# Side-chain swaps in a nanobody against ribosomal protein L7/L12

Target, bacterial 50S ribosomal protein L7/L12: MADEAQKSETVEVPEKFKALVEQIEKLTALELSDNVELTAAGANKISVIKIVREVTQKGLKEAKDMVDGAPKVVKEGATKEEADELKKKLEEAGAQVTLK

Starting nanobody, numbered sequentially along the chain: QVQLQESGGGLVQAGGSLRLSCKASGIIFSRYDMTWYRQAPGKERELVALILSDGDSYTVDSVKGRFTISRDNVQNTVYLEMNNLKPEDTAVYYCNARSDSLNVDYWGQGTQVTVSS

Predicted complex (target, then binder):
């Protein structure tokens, strides 16, 4: 049951709706964030390795191992803008990329 | 004209050593990432080692601990020092220079390395 109409702008969620609001927030967060998965490195493998090193902040060897281990998630929990930008960079270097 | 000239290949017995050189001209060498590839008969060309313009470097697992890549930006030369050579290292070795900002690759003509058992 709602408390007061005046408080709907500043009032806390009534107890009976807290579980539902929490579920909606969890679903919304999942829908708004993506993992960026490198599925294949393509012909310009060195360029892809450099992008992965930049994104992951790891060393060159670890970035190389990640690229060799494709399919591999190279960024977790990206916003749509971050995921689209990274996907574009990787695809311009010749990689195949999946947003999950 | 851009030129990459490999040298230092040859015939060597297993367990031996060679040092490959690749001298670059016609580029601002310090701005390029340098890579050694190799291709054995009937096989696809494979990456062996890379050294970035910032000096960070990597060798593949099959040659880890045996091969070392380095660069001399004064002499415009990249090196591949190969130790404890094995017959499976027999291949033509190619030097590659890449600039991502210019989106170009340059290749040398290759140098033959033959490791006898």
């Amino acid at each position: 049951m709602a408390d007061e109409a005046q408080k709907s702008e500043t009032v806390e969620v009534p107890e009976k709706f807290k579980a539902l609001v929490e579920q909606i927030e969890k679903l919304t967060a999942l829908e708004l964030s993506d993992n960026v998965e490198l599925t294949a490195a393509g012909a310009n493998k060195i360029s892809v390795i450099k992008i992965v090193r930049e994104v992951t902040q790891k060393g060159l060897k670890e970035a190389k191992d990640m690229v060799d281990g494709a399919p591999k998630v190279v960024k977790e929990g990206a916003t749509k803008e971050e995921a689209d930008e990274l996907k574009k960079k990787l695809e311009e270097a010749g990689a195949q990329v999946t947003l999950k | 004209q851009v030129q990459l000239q490999e040298s230092g290949g040859g015939l060597v017995q297993a367990g031996g050593s060679l040092r490959l050189s690749c001298k670059a001209s016609g580029i601002i060498f310090s701005r390029y990432d340098m890579t050694w590839y190799r291709q054995a008969p009937g096989k696809e060309r494979e990456l062996v080692a890379l050294i970035l313009s910032d000096g960070d470097s990597y060798t593949v697992d099959s040659v880890k601990g045996r091969f070392t890549i380095s660069r001399d930006n004064v002499q415009n030369t990249v090196y591949l020092e190969m130790n404890n050579l094995k017959p499976e290292d027999t291949a033509v070795y190619y030097c590659n220079a890449r600039s991502d900002s210019l989106n170009v690759d340059y290749w040398g003509q290759g140098t033959q390395v033959t490791v006898s058992s």

Every structure and binding effect here is predicted by computer, not measured.

## D54E

Problem: State how D54E alters the predicted interaction with the target. The reference, meaning the best design so far, is the starting nanobody.

Solution: The predicted interaction is diminished. Asp54 in the binder's CDR2 loop forms a salt bridge with target Arg53, whereas the Glu54 variant cannot be placed reliably. Glutamate keeps the charge but is longer, so reach probably matters here.

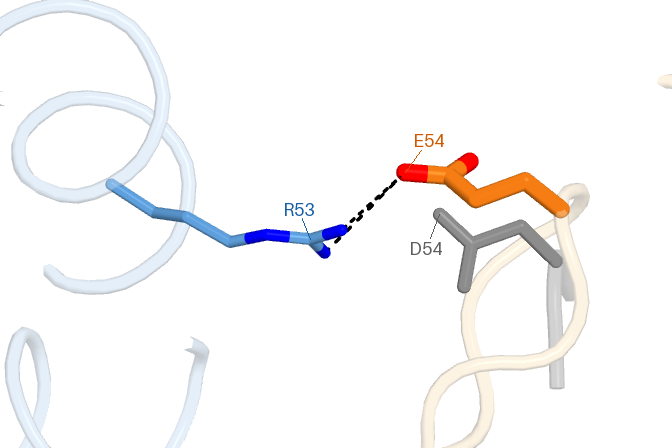
D54E beside target Arg53, with the old side chain gray, the new one orange and target residues blue. Each close-up shows one of several predicted models, with close polar atoms joined by dashes; a bond that most other predictions lack is treated as absent in the text.

## D33E + Y58V

Problem: True or false: D33E + Y58V would cost the binder some predicted binding.

Solution: True, predicted binding is lost. In CDR1, Glu33 keeps aspartate's packing and salt bridge with target Lys50. In CDR2, Val58 meets target Leu60, Lys61 and Lys64, as tyrosine does. Binder Leu52 even gains contact with target Arg53. These contacts do not explain the loss, and neither swap can be singled out.

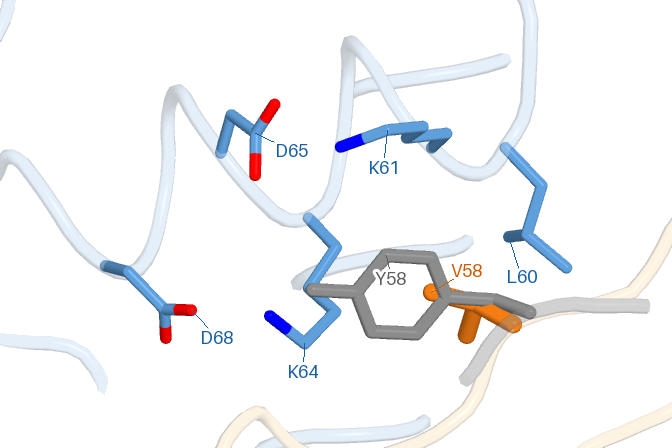
Y58V with target Leu60, Lys61, Lys64, Asp65 and Asp68.

## L52N + D100E

Problem: Is predicted binding better after L52N + D100E, or not?

Solution: It is predicted to be far worse, with no dependable binding position. In the reference, CDR2's Leu52 lies against target Lys50 and Leu60, while CDR3's Asp100 hydrogen-bonds to target Ser47 and pairs with Lys50. Polar asparagine may suit a greasy contact poorly, and glutamate may overreach, but this variant cannot separate those effects.

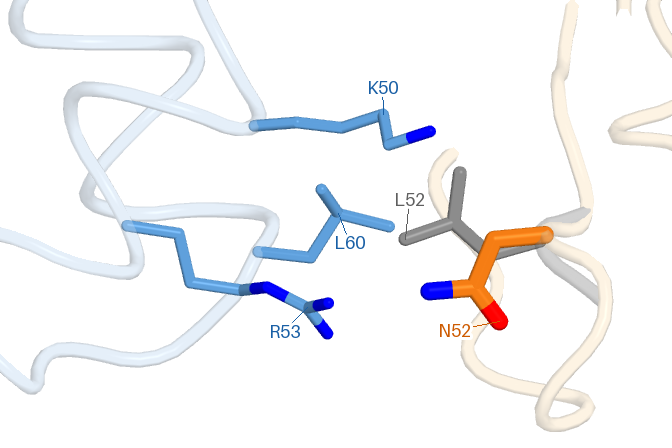
L52N near target Lys50, Arg53 and Leu60, with the variant overlaid on the reference pose.

## D105E

Problem: In your opinion, does D105E push the predicted affinity up or down?

Solution: Up, in the prediction. Neither aspartate nor glutamate at this CDR3 position touches the target consistently, so direct contacts offer no explanation. An effect on the loop's shape is conceivable. D105E is carried forward into the reference.

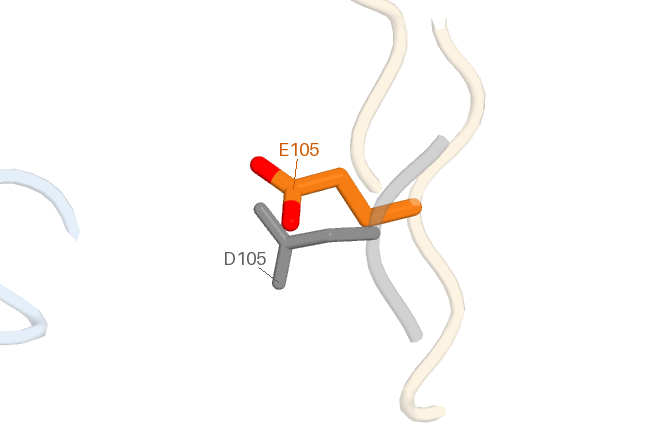
D105E, with no target residue close enough to be drawn.

## D100V

Problem: Imagine a binder that differs from the reference only by D100V. How would its predicted affinity compare?

Solution: Its predicted affinity is much lower, and its placement becomes uncertain. Valine can replace neither Asp100's hydrogen bond to target Ser47 nor its salt bridge with target Lys50. This suggests that the CDR3 carboxylate helps anchor the binder.

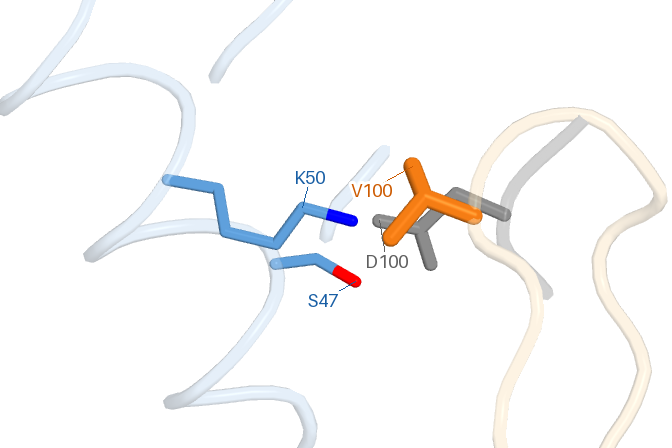
D100V near target Ser47 and Lys50, with the variant overlaid on the reference pose.

## Y58L

Problem: State how Y58L alters the predicted interaction with the target.

Solution: The predicted interaction is enhanced. In the current reference, Tyr58 rests on target Leu60 and Lys64, and Leu58 reaches Lys61 as well. Leucine plausibly fits well between the target's leucine and the nonpolar stems of its lysines.

Binder Leu47 gains packing on target Lys64, and binder Asp100 on target Ser47. The variant improves even though binder Asp56 loses a hydrogen bond to the target's Leu60 backbone and binder Asp61 nears the like-charged target Asp65. Y58L joins D105E in the reference.

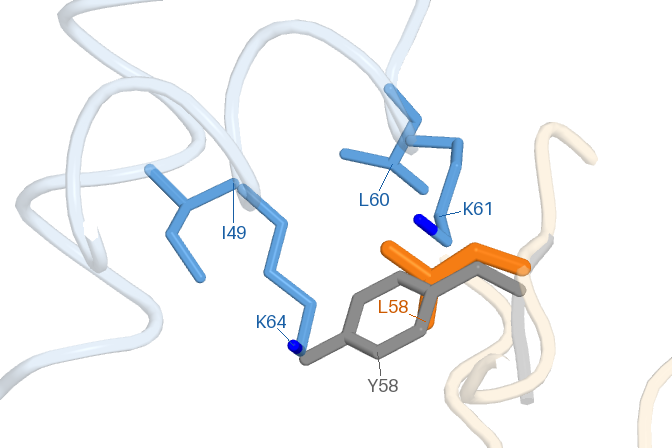
Y58L among target Ile49, Leu60, Lys61 and Lys64.

## D54Y + R98L

Problem: True or false: D54Y + R98L would cost the binder some predicted binding.

Solution: True, much predicted binding is lost, and no convincing pose emerges. Tyrosine lacks the charge that pairs binder Asp54 with target Arg53. In CDR3, Arg98 touches target Ile46 and hydrogen-bonds to target Asn44 and Ser47, bonds that a leucine side chain cannot make. Either swap, or both, could be responsible.

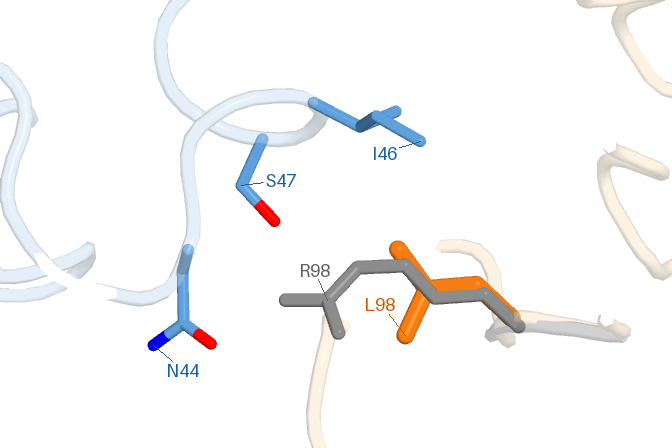
R98L near target Asn44, Ile46 and Ser47, with the variant overlaid on the reference pose.

## D56G

Problem: Does predicted binding improve after D56G, or not?

Solution: It does not; the prediction is worse. Asp56 in CDR2 forms a salt bridge with target Arg53 and leans on target Leu60, while glycine only grazes Leu60. Binder Leu50, Leu58 and Arg98 also lose their respective contacts with target Leu60, Lys61 and Asn44. The aspartate seems to supply both charge and local support.

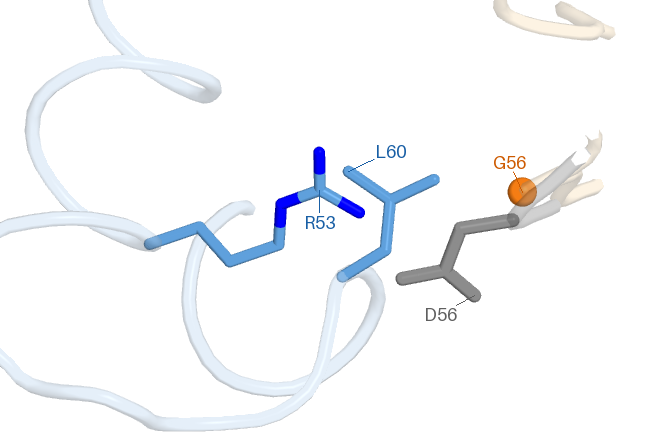
D56G beside target Arg53 and Leu60.

## D56I

Problem: Which way do you think D56I pushes the predicted affinity?

Solution: Down, and by a large predicted margin. Ile56 keeps the packing on target Leu60 but cannot pair with target Arg53, and binder Asp54 loses its own bridge to that arginine. Binder Leu58 and Arg98 again let go of target Lys61 and Asn44. Isoleucine may cost more than glycine because its branched bulk also disturbs the neighboring aspartate.

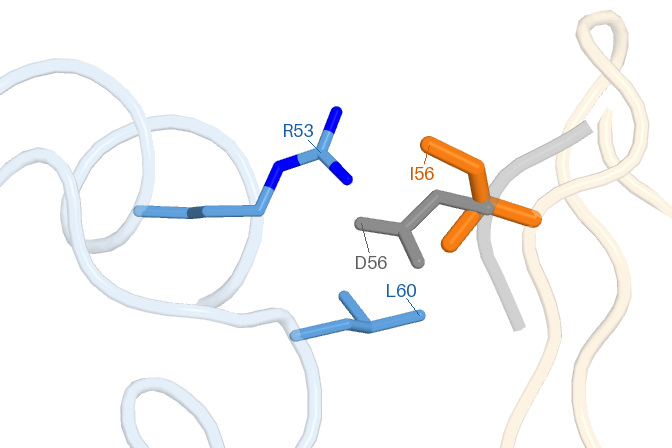
D56I beside target Arg53 and Leu60.

## D100Y

Problem: Picture the reference with D100Y as its only change. How would the predicted affinity compare?

Solution: It is predicted to be much lower. Tyr100 lies against target Lys50 but gives up aspartate's salt bridge to it and hydrogen bond to target Ser47. Binder Leu58 and Arg98 also stop packing on target Lys61 and Ile46. Like valine, the ring appears to be a poor substitute for a carboxylate.

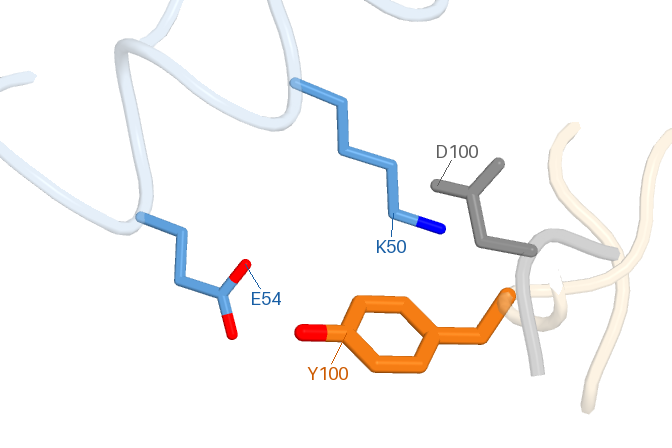
D100Y near target Lys50 and Glu54, with the reference binder overlaid on the variant's pose.

## L58G + T59H

Problem: State how L58G + T59H alters the predicted interaction with the target.

Solution: The predicted interaction is greatly diminished, leaving no trustworthy pose. Glycine removes the CDR2 side chain that covers target Leu60, Lys61 and Lys64. Histidine adds bulk where binder Thr59 only brushes target Lys61. Lost packing is a plausible cause, though histidine may contribute.

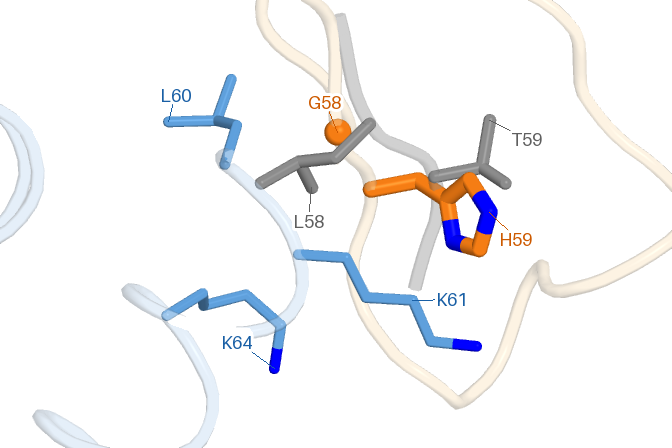
L58G + T59H near target Leu60, Lys61 and Lys64.

## R98S

Problem: True or false: R98S would cost the binder some predicted binding.

Solution: True, and the predicted loss is large. Arg98 reaches target Asn44, Ile46 and Ser47, while serine merely skims target Lys50. Binder Asp33 and Asp100 also lose their packing on target Lys50 and Ser47, respectively. Taken with the Leu98 variant, this suggests the position needs both length and hydrogen-bonding ability.

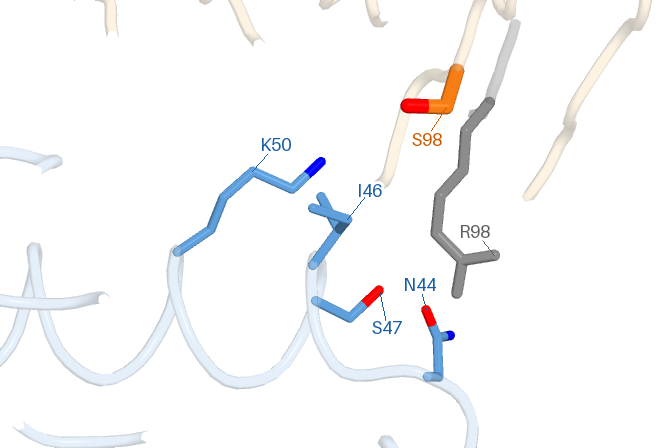
R98S with target Asn44, Ile46, Ser47 and Lys50.

## D100E

Problem: Is predicted binding better after D100E alone, or not?

Solution: No, it is predicted to be worse. Glu100 preserves aspartate's hydrogen bond to target Ser47 and salt bridge with target Lys50. It also packs against Lys50, while binder Asp33 ceases to, perhaps crowded out by the longer side chain. Keeping the charge seems to limit the damage compared with valine or tyrosine.

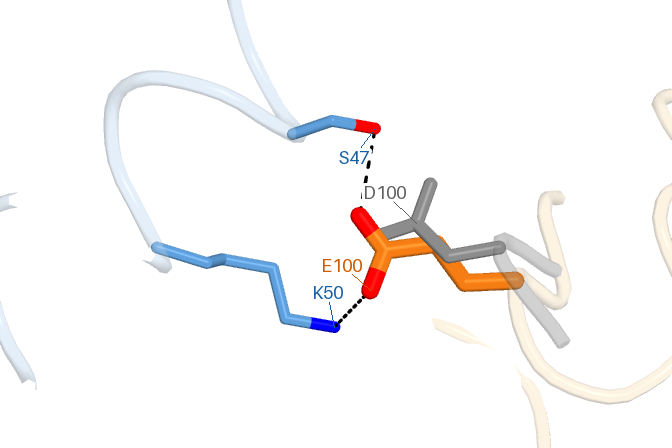
D100E beside target Ser47 and Lys50.

## D33Q + L58K

Problem: Would you expect D33Q + L58K to push affinity up or down?

Solution: Far down, in the prediction, and the binder's position is unresolved. Glutamine lacks the charge for binder Asp33's salt bridge with target Lys50. Lysine puts a positive charge where binder Leu58 nestles against target Leu60, Lys61 and Lys64. Lost attraction and added repulsion are both plausible, and their shares are unknown.

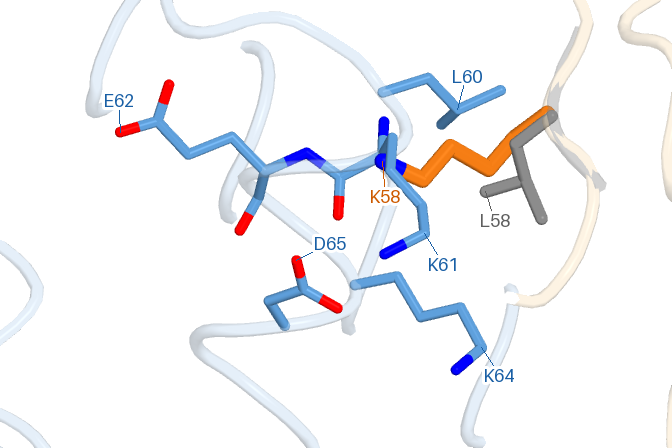
L58K near target Leu60, Lys61, Glu62, Lys64 and Asp65, with the variant overlaid on the reference pose.

## L50F + S57L

Problem: Imagine a binder that differs from the reference only by L50F + S57L. How would its predicted affinity compare?

Solution: Its predicted affinity is higher. In CDR2, Phe50 contacts target Ile46 and Leu60 just as leucine does, and its broader ring may cover them more fully. Leu57, like serine, makes only glancing contact with Leu60.

Binder Asp61 no longer sits near target Asp65, which may ease repulsion, although binder Leu47 and Arg98 lose touch with target Lys64 and Asn44. Neither swap is tested alone, so the credit belongs to the pair. Both enter the reference.

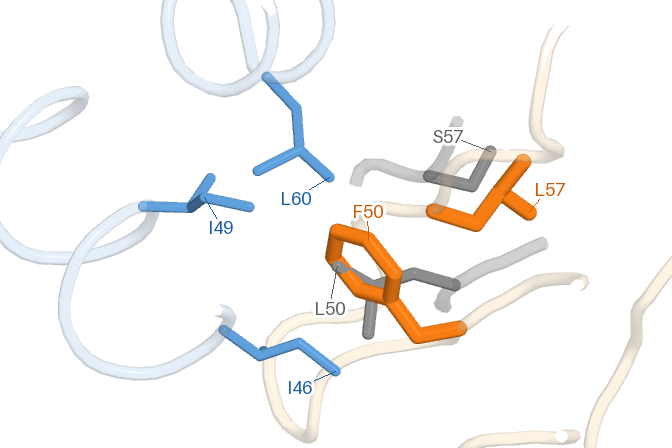
L50F + S57L with target Ile46, Ile49 and Leu60.

## L58F + D100E

Problem: State how L58F + D100E alters the predicted interaction with the target.

Solution: The predicted interaction is sharply diminished. Phe58 retains leucine's contacts with target Leu60, Lys61 and Lys64. Glu100 keeps the bonds to target Ser47 and Lys50 and adds packing on Lys50. However, Asp61 in the binder's framework loses its salt bridge with target Lys61. D100E alone costs less on an earlier reference, hinting that the ring adds to the penalty, but that comparison is indirect.

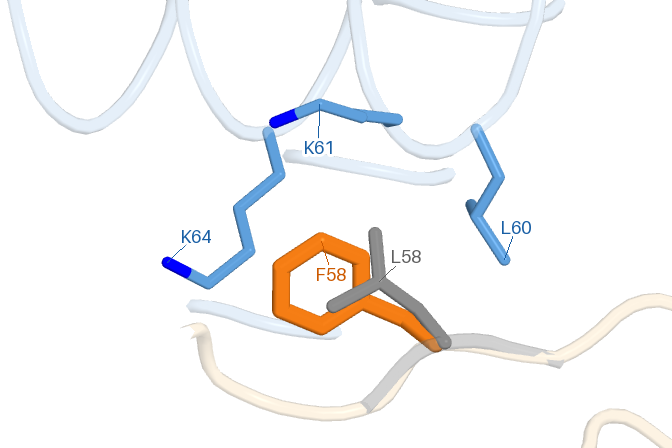
L58F with target Leu60, Lys61 and Lys64.

## D33G + R98E

Problem: True or false: D33G + R98E would cost the binder some predicted binding.

Solution: True, predicted binding falls steeply, and no credible pose remains. Glycine removes binder Asp33's packing and salt bridge with target Lys50. Glutamate reverses the charge of binder Arg98, which hydrogen-bonds to target Ser47, and may repel the binder's own Asp100. The loss cannot be assigned to either swap alone.

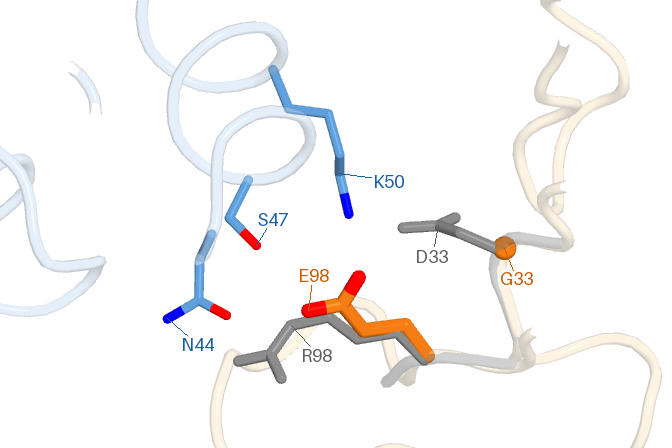
D33G + R98E near target Asn44, Ser47 and Lys50, with the variant overlaid on the reference pose.

## What this target wants from a binder

The best design carries L50F + S57L + Y58L + D105E. It is predicted to bind far better than the starting nanobody, and its interface is modelled with confidence.

Final sequence: QVQLQESGGGLVQAGGSLRLSCKASGIIFSRYDMTWYRQAPGKERELVAFILSDGDLLTVDSVKGRFTISRDNVQNTVYLEMNNLKPEDTAVYYCNARSDSLNVEYWGQGTQVTVSS

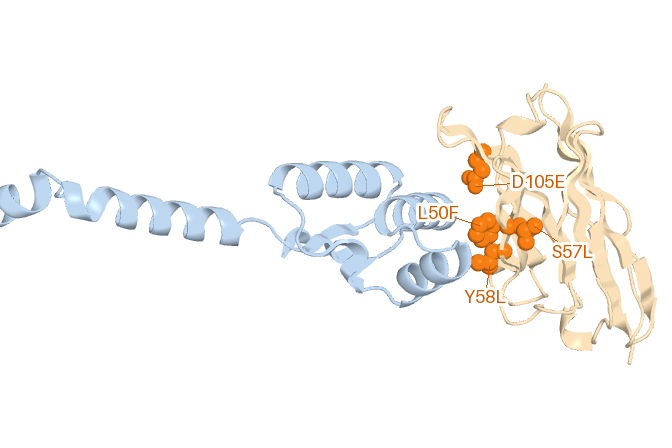
The final complex, with the target pale blue, the binder pale orange and side chains that differ from the start as orange spheres.

The predictions favor short acidic side chains facing this largely helical, positively charged surface. Binder Asp33 and Asp100 pair with target Lys50, Asp54 and Asp56 with target Arg53, and Asp61 with target Lys61. The evidence is most direct at binder positions 54, 56 and 100, where every single swap lowers predicted binding. They also favor the long, polar Arg98, which joins Asp100 in hydrogen-bonding to target Ser47.

Alongside these charges, the predictions favor well-fitted nonpolar packing. Binder Phe50 covers target Ile46 and Leu60, with Thr35 also against Ile46. Binder Leu52 meets target Lys50 and Leu60, and binder Leu58, preferred over tyrosine, spans target Leu60, Lys61 and Lys64. Leu57 is supported only together with Phe50, and Glu105 helps for no evident reason.

On the binder, the predictions argue against lengthening Asp54 or Asp100, removing the charge at 56 or 100, and shortening Arg98. Variants that replace Asp33, Leu52 or Leu58 also fare worse, though always with another swap present.